# Tuning a nanobody against a bacterial DNA alkylation repair enzyme

Target, a bacterial DNA alkylation repair enzyme: MAHFLDDDYDSAYPEMVAGLRSEEYYVNMMIAWYFATALAKQYESVLPYIEGKRLDDWTHNKAIQKSVESYRITDGQKKYLKSLKIARR

Starting nanobody, numbered sequentially along its chain: EVQLVESGGGLVQAGGSLRLFCAASGFTFDYYLDAWLRQAPGKRREWVATILNDGSTYYADSVKDRFTISRDNAKNTVSLQMNSLKPEDTAIYFCARLEYEFSGGGARFYEYWGQGTQVTVSS

Computed backbone of the complex, before any changes:
């Protein structure tokens, strides 16, 4: 059965994706897109992964970038998500 | 549609070993990953291990160096070799597949899992 985070949402899938660590750009972009999509569909359930810094730094910031590009994310949510970016050193 | 069927679960003494299998059937996108997850009584389902298309593997800290995920592409099966089992490894183990595709400037994700297989590790 095919799901897209809506019908049988289970926090195990975000846990699985958040646990991946790769040197490959393509994999890290997939992770970032996954969390951006998940935030747009299940904001309250997924937000703790961003707040808890569960992703590596690059992927974390990329996920926020892709999230704020979404029309499904409200202006207030965009402002909050931007405040969660990991600062450059 | 993708179907996932787990097998190999059972009762094993602490310190023992067990090998789980997951048979996948149905349509598969160009990009996917396979994983094992588990759910202990009264707990949330937790991630155990992942294997990507390219064979790269990743493990939760709690099972690292004890569990090995592998895939046989010819048979479309995924395995989890579990060694040095502990009572805290007792759980229902689920095989999972995440399929994804990029199109139209976005991404689509499809999550599949099986019915699970029970692993019980006695002290």
């Amino acid at each position: 059965m095919a799901h897209f985070l809506d019908d049988d949402y289970d926090s195990a899938y975000p846990e699985m994706v958040a646990g991946l660590r790769s040197e490959e750009y393509y994999v890290n972009m997939m992770i970032a897109w996954y969390f951006a999509t998940a935030l747009a569909k299940q904001y309250e359930s997924v937000l703790p992964y961003i707040e808890g810094k569960r992703l590596d730094d690059w992927t974390h910031n990329k996920a926020i970038q892709k999230s704020v590009e979404s029309y499904r994310i409200t202006d207030g949510q965009k402002k909050y998500l931007k405040s969660l970016k990991i600062a450059r050193r | 549609e993708v179907q996932l069927v787990e097998s190999g679960g059972g009762l094993v003494q602490a310190g023992g070993s067990l090998r789980l299998f997951c048979a996948a059937s149905g349509f598969t996108f160009d990009y996917y990953l396979d994983a094992w997850l588990r759910q202990a009584p009264g707990k949330r389902r937790e991630w155990v291990a992942t294997i990507l298309n390219d064979g790269s593997t990743y493990y939760a800290d709690s099972v690292k160096d004890r569990f090995t995920i592998s895939r046989d592409n010819a048979k479309n099966t995924v395995s989890l070799q579990m060694n040095s089992l502990k009572p805290e490894d007792t759980a229902i183990y689920f095989c999972a597949r995440l399929e994804y595709e990029f199109s139209g400037g976005g991404a689509r994700f499809y999550e599949y899992w099986g019915q699970g297989t029970q692993v019980t590790v006695s002290s």

Every structure below, and every gain, loss or tie in binding, was computed rather than measured.

## Round 1: Y100V

The binder's Y100, in CDR3, rested against target M30. The Y100V variant's predicted grip was far looser than that of the starting design, which remained the running best. No reliable binding arrangement emerged, so the cause is uncertain, but valine may be too short to replace the ring.

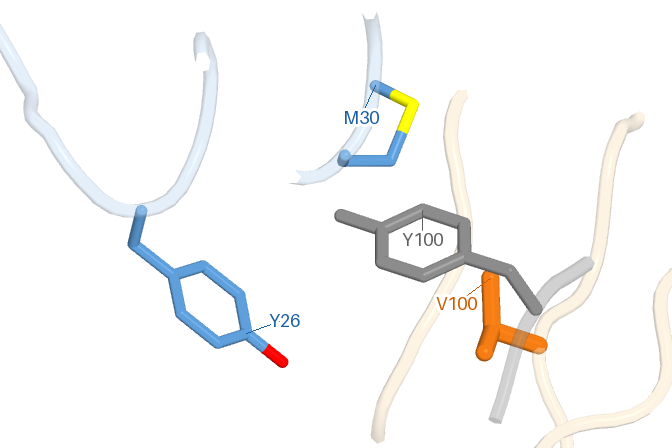
Y100V overlaid on the earlier pose near target Y26 and M30, with the old side chain gray, the new one orange and target residues blue. The close-ups each come from a single predicted structure, whose polar contacts are dashed; a bond that most other predictions lack is treated as absent in the text.

## Round 2: Y31D

In CDR1, Y31 lay against target Y26. Given Y31D, predicted binding dropped steeply. The variant could not be placed on the target with confidence. One possibility is that a negative charge is poorly tolerated beside this aromatic surface.

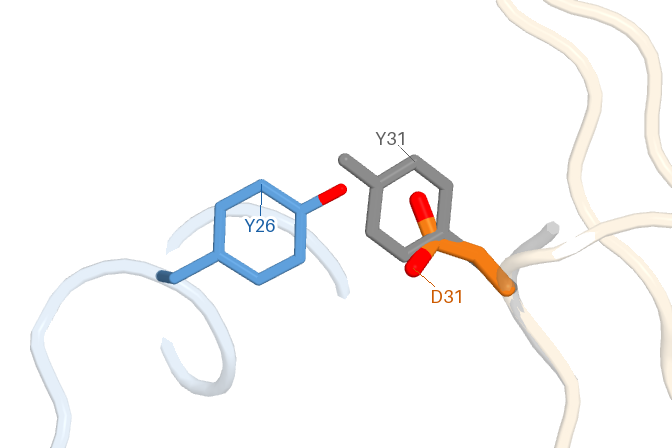
Y31D overlaid on the earlier pose, beside target Y26.

## Round 3: E111I

CDR3's E111 touched target Y13, hydrogen-bonded to Y34 and shared a backbone hydrogen bond with H3. Built from the running best, the E111I variant was predicted to be the stronger binder and was carried forward.

Isoleucine kept the backbone bond, gave up the bond to target Y34 and nestled against F4, Y13 and M16. This largely nonpolar patch probably suits a hydrocarbon better than a carboxylate, which is costly to remove from water. Elsewhere, binder T50 gained a hydrogen bond to the backbone of target M16, while binder L37, Y58 and A96 lost some packing.

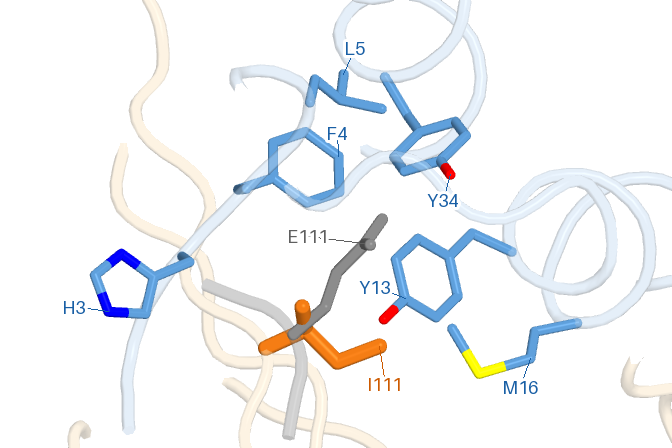
E111I among target H3, F4, Y13, M16 and Y34.

## Round 4: Y31M

Methionine replaced binder Y31, the neighbor of target Y26. The takeaway for Y31M was that predicted binding held steady, and the mutation was not kept. Methionine only grazed Y26, suggesting that close packing here is dispensable and that aspartate's problem went beyond losing the ring.

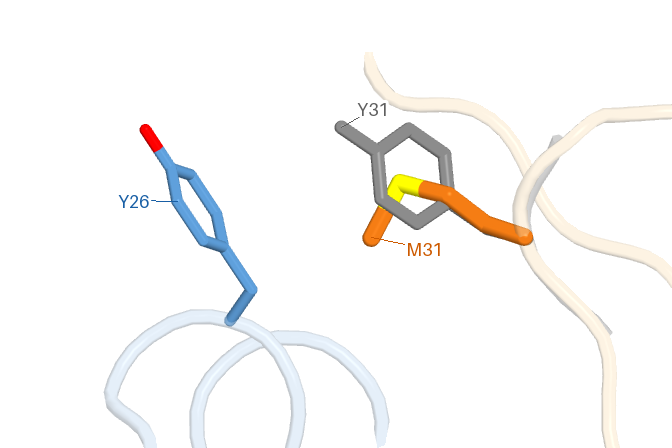
Y31M beside target Y26.

## Round 5: Y112L

In CDR3, Y112 leaned on target A2. Y112L registered no predicted change from the running best, which stayed in place. Leucine merely brushed target M1, so the ring's contact with this end of the chain probably contributed little.

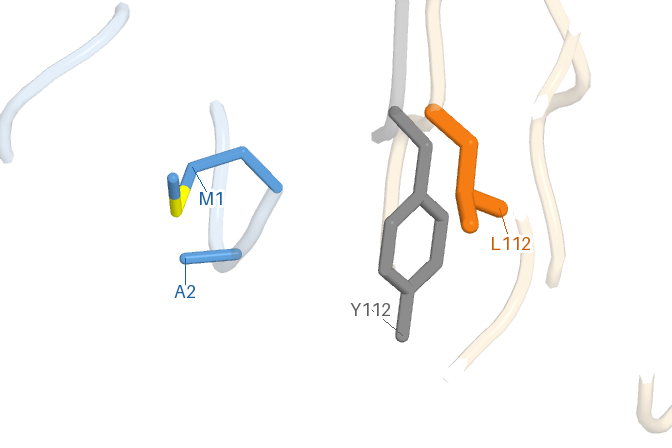
Y112L near target M1 and A2.

## Round 6: Y31N/Y58N/Y110P/I111E

Binder Y31 touched target Y26, while Y58 in CDR2 met target L20 and hydrogen-bonded to the R21 backbone. In CDR3, Y110 touched target A2, and I111 held target H3, F4, Y13 and M16. The combined variant's modelled grip was far looser than before.

Binder N31 only skimmed target Y26, N58 bonded to the target's G19 backbone while touching G19 and L20, and P110 had no lasting contact. E111 regained the bond to target Y34 but lacked the backbone bond to H3. Restoring glutamate probably hurt, and proline may have distorted the loop, but their shares cannot be separated from the rest.

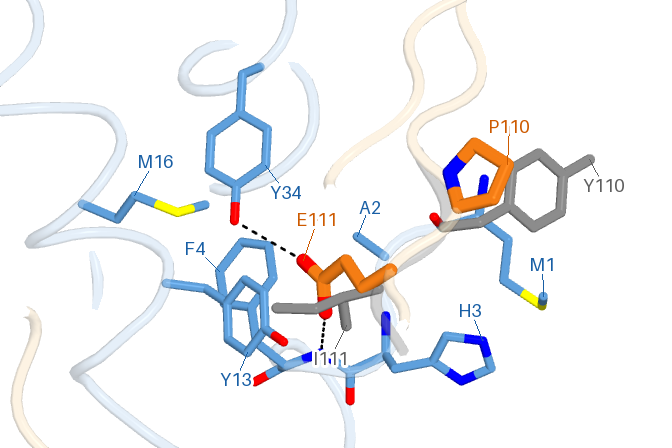
I111E and Y110P near target A2, H3, F4, Y13, M16 and Y34.

## Round 7: I111F

Binder I111 sat against target F4, Y13 and M16. With I111F, computed binding stayed level, and isoleucine was retained. Phenylalanine preserved the backbone bond and touched target H3, Y13, M16 and Y34, apparently trading one set of nonpolar contacts for an equivalent one.

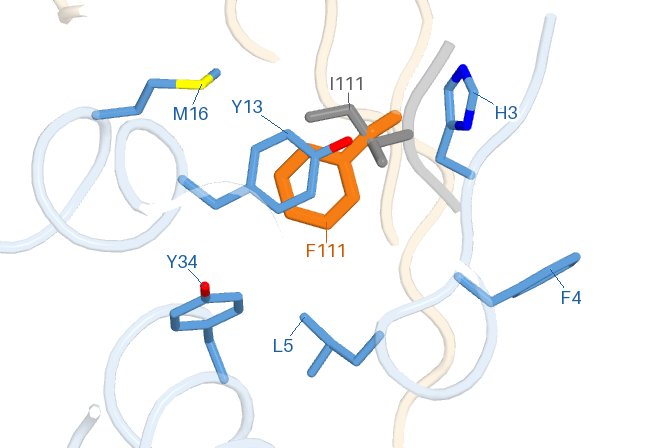
I111F among target H3, F4, Y13, M16 and Y34.

## Round 8: Y100K

Lysine replaced binder Y100, which covered target M30. Made from the running best, this variant was predicted to be much the weaker binder. It had no trustworthy pose to inspect. Since neither a short nonpolar side chain nor a long charged one served, the position may need a broad ring.

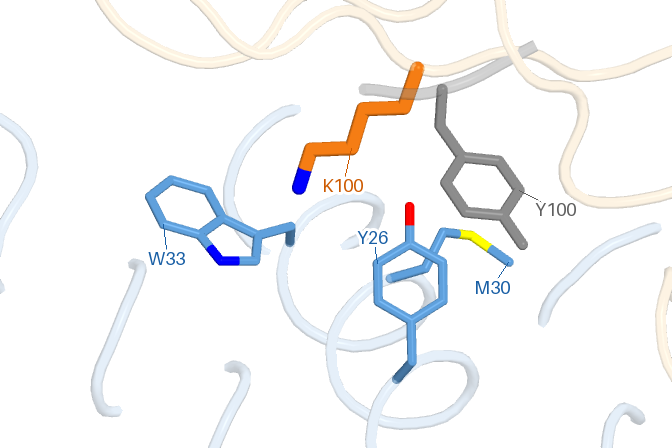
Y100K near target Y26, M30 and W33.

## Round 9: F109M

CDR3's F109 lay among target F4, M30, W33 and Y34. The upshot of F109M was steady predicted binding, so phenylalanine stayed. Methionine kept all those partners except F4, and binder L98 picked up target M30. Nonpolar bulk may matter more here than aromaticity.

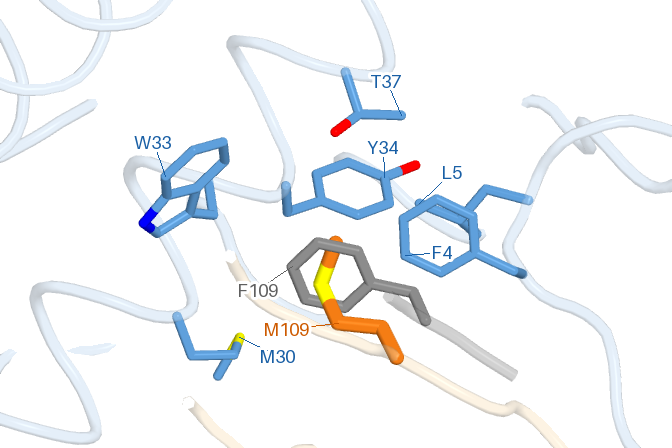
F109M among target F4, M30, W33 and Y34.

## Round 10: T50S

In CDR2, T50 hydrogen-bonded to the backbone of target M16 and pressed against L20. T50S went down as a predicted regression from the running best. Serine kept the hydrogen bond but lost L20. Threonine differs only by a methyl group, so that small piece of packing probably mattered.

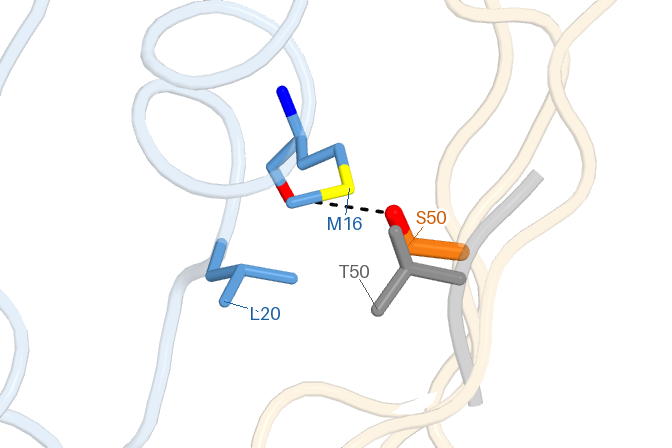
T50S beside target M16 and L20.

## Round 11: I111H

Binder I111 contacted target F4, Y13 and M16, with its backbone bonded to H3. The I111H variant's predicted grip was tighter than before, and it became the running best.

Histidine retained that packing and both touched and hydrogen-bonded to target Y34, although the backbone bond was absent. Binder A96 also reached target M16. Histidine, often uncharged, plausibly combines isoleucine's packing with glutamate's hydrogen bonding, which phenylalanine could not do.

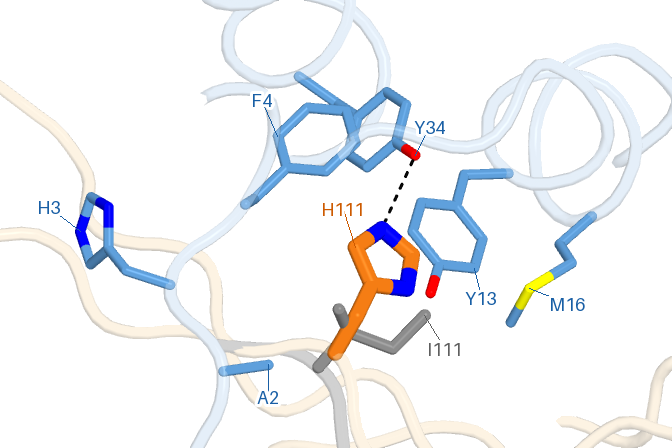
I111H among target H3, F4, Y13, M16 and Y34.

## Round 12: A107V

CDR3's A107 rested on target W33. Given A107V, expected binding stayed level, leaving the running best unchanged. Valine still met W33, and binder L37 gained target A12. However, binder Y100, F102 and F109 lost target Y26, W33 and T37, respectively, so gains and losses may have cancelled.

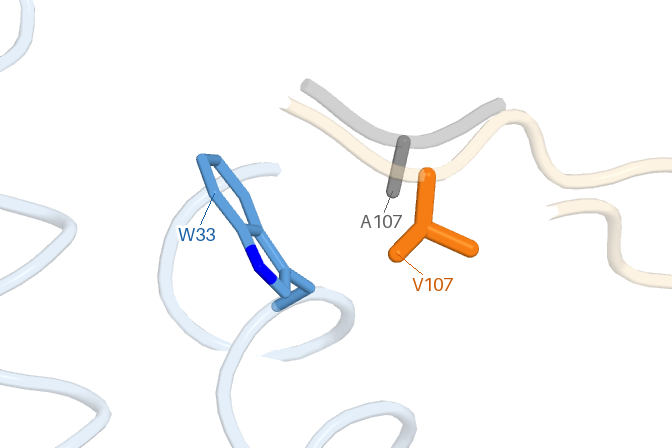
A107V against target W33.

## Round 13: A96I

At the base of CDR3, A96 touched target M16. The A96I variant was computed to be neither stronger nor weaker than the running best and was set aside. Isoleucine kept that contact, and among other shifts, binder L98 gained target M16 while binder L37 and H111 lost it. The extra bulk seemingly just redistributed the packing.

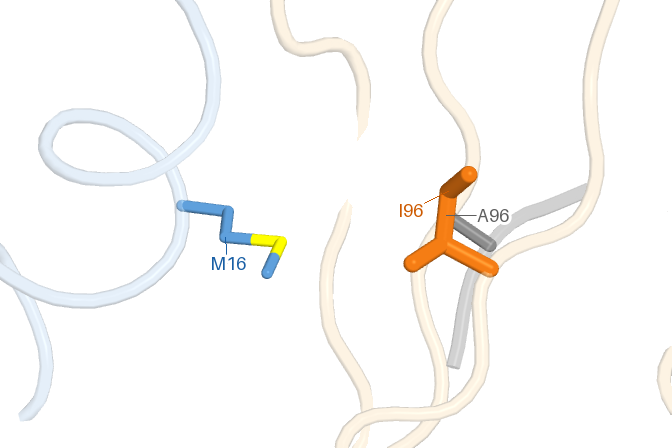
A96I against target M16.

## Round 14: Y31N/Y58N/A107I/H111P

Binder Y31 met target Y26, Y58 met target L20 and R21, and A107 met target W33. Binder H111 occupied the patch around target Y13 and Y34. The takeaway for this set was that predicted binding deteriorated sharply.

Binder N31 made no stable contact, N58 touched target G19, and I107 touched target M30 and W33. P111 reached only target H3 and F4. Losing histidine's packing and hydrogen bond is a plausible cause, though no mutation in this set was tested alone.

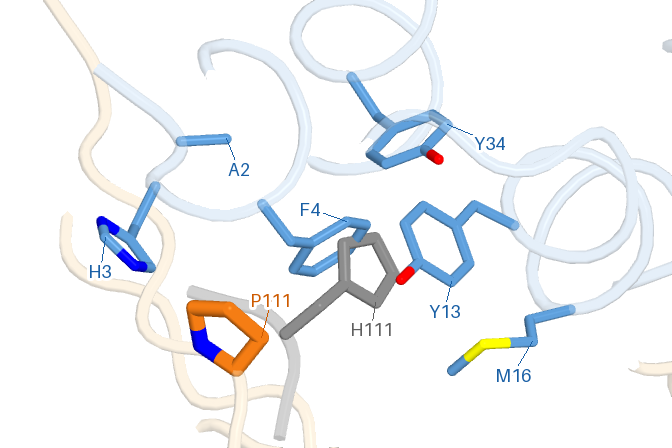
H111P near target H3, F4, Y13, M16 and Y34.

## Round 15: Y31N/Y58A/A107V/Y110K

Binder Y31 again began on target Y26, Y58 on target L20 and R21, and A107 on target W33, while Y110 scarcely reached target A2 and H3. This combination counted as a predicted improvement on the running best and replaced it.

Binder N31 had no persistent contact, A58 touched target G19, and V107 stayed on target W33. K110 lay against target A2 and F4, perhaps using the hydrocarbon stretch of its side chain. Binder T50 and L52 gained packing on target M16 and V27, respectively, while some other contacts lapsed. A107V alone had been neutral, hinting that the other mutations mattered, but none can be credited individually.

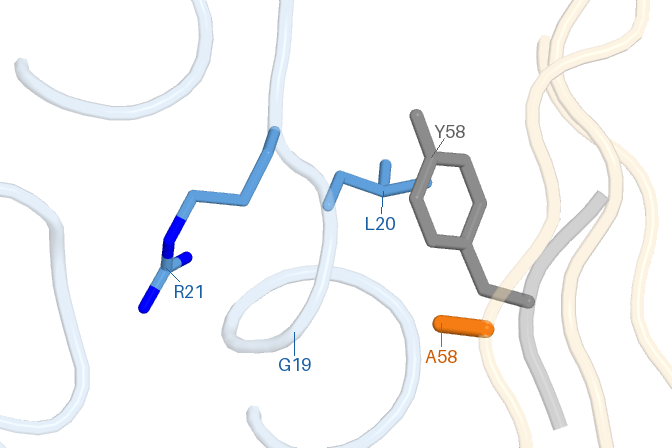
Y58A beside target G19, L20 and R21.

## Round 16: A35L/F109R/K110T/H111S

CDR1's A35 touched target M16, binder F109 lay on target M30, W33 and Y34, and K110 met target A2 and F4. Binder H111 engaged target H3, Y13, M16 and Y34. The variant's predicted grip was far looser than before, and it was discarded.

No dependable pose was available to explain why. Arginine may have brought charge into a nonpolar patch, serine may have left a gap, or leucine may have crowded target M16.

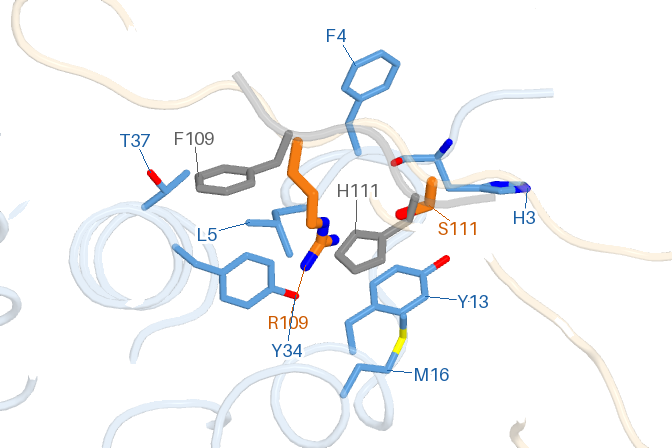
H111S and F109R overlaid on the earlier pose, near target H3, F4, Y13, M16, Y34 and T37.

## The overall best design

The best design came from round 15 and carried Y31N/Y58A/A107V/Y110K/E111H relative to the start. It was predicted to bind far better than the starting nanobody, with a confidently modelled interface.

Final sequence: EVQLVESGGGLVQAGGSLRLFCAASGFTFDNYLDAWLRQAPGKRREWVATILNDGSTAYADSVKDRFTISRDNAKNTVSLQMNSLKPEDTAIYFCARLEYEFSGGGVRFKHYWGQGTQVTVSS

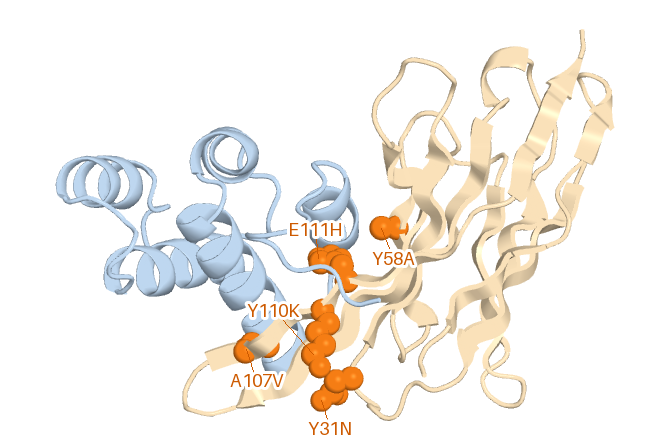
The whole final complex, with the target pale blue, the binder pale orange and side chains that differ from the start as orange spheres.

## What this target wants from a binder

The predictions favor covering two largely nonpolar target patches. Around target Y13, M16 and Y34, binder position 111 did best with histidine, which can both pack and hydrogen-bond, followed by isoleucine or phenylalanine, then glutamate. Binder A35, L37, W47 and A96 surrounded target M16, and position 50 preferred threonine, with its hydroxyl and methyl, to serine.

Around target M30 and W33, the predictions favor tyrosine at binder position 100 and a large nonpolar residue, phenylalanine or methionine, at 109, with F102 and V107 alongside. The tyrosines at binder positions 31, 58, 110 and 112 were replaceable, although 58 and 110 changed only in combinations.

The predictions argue against aspartate at 31, serine at 50, valine or lysine at 100, and glutamate at 111. Proline at 110 or 111 and arginine at 109 also deserve caution, though they appeared only in groups of mutations that fared poorly together.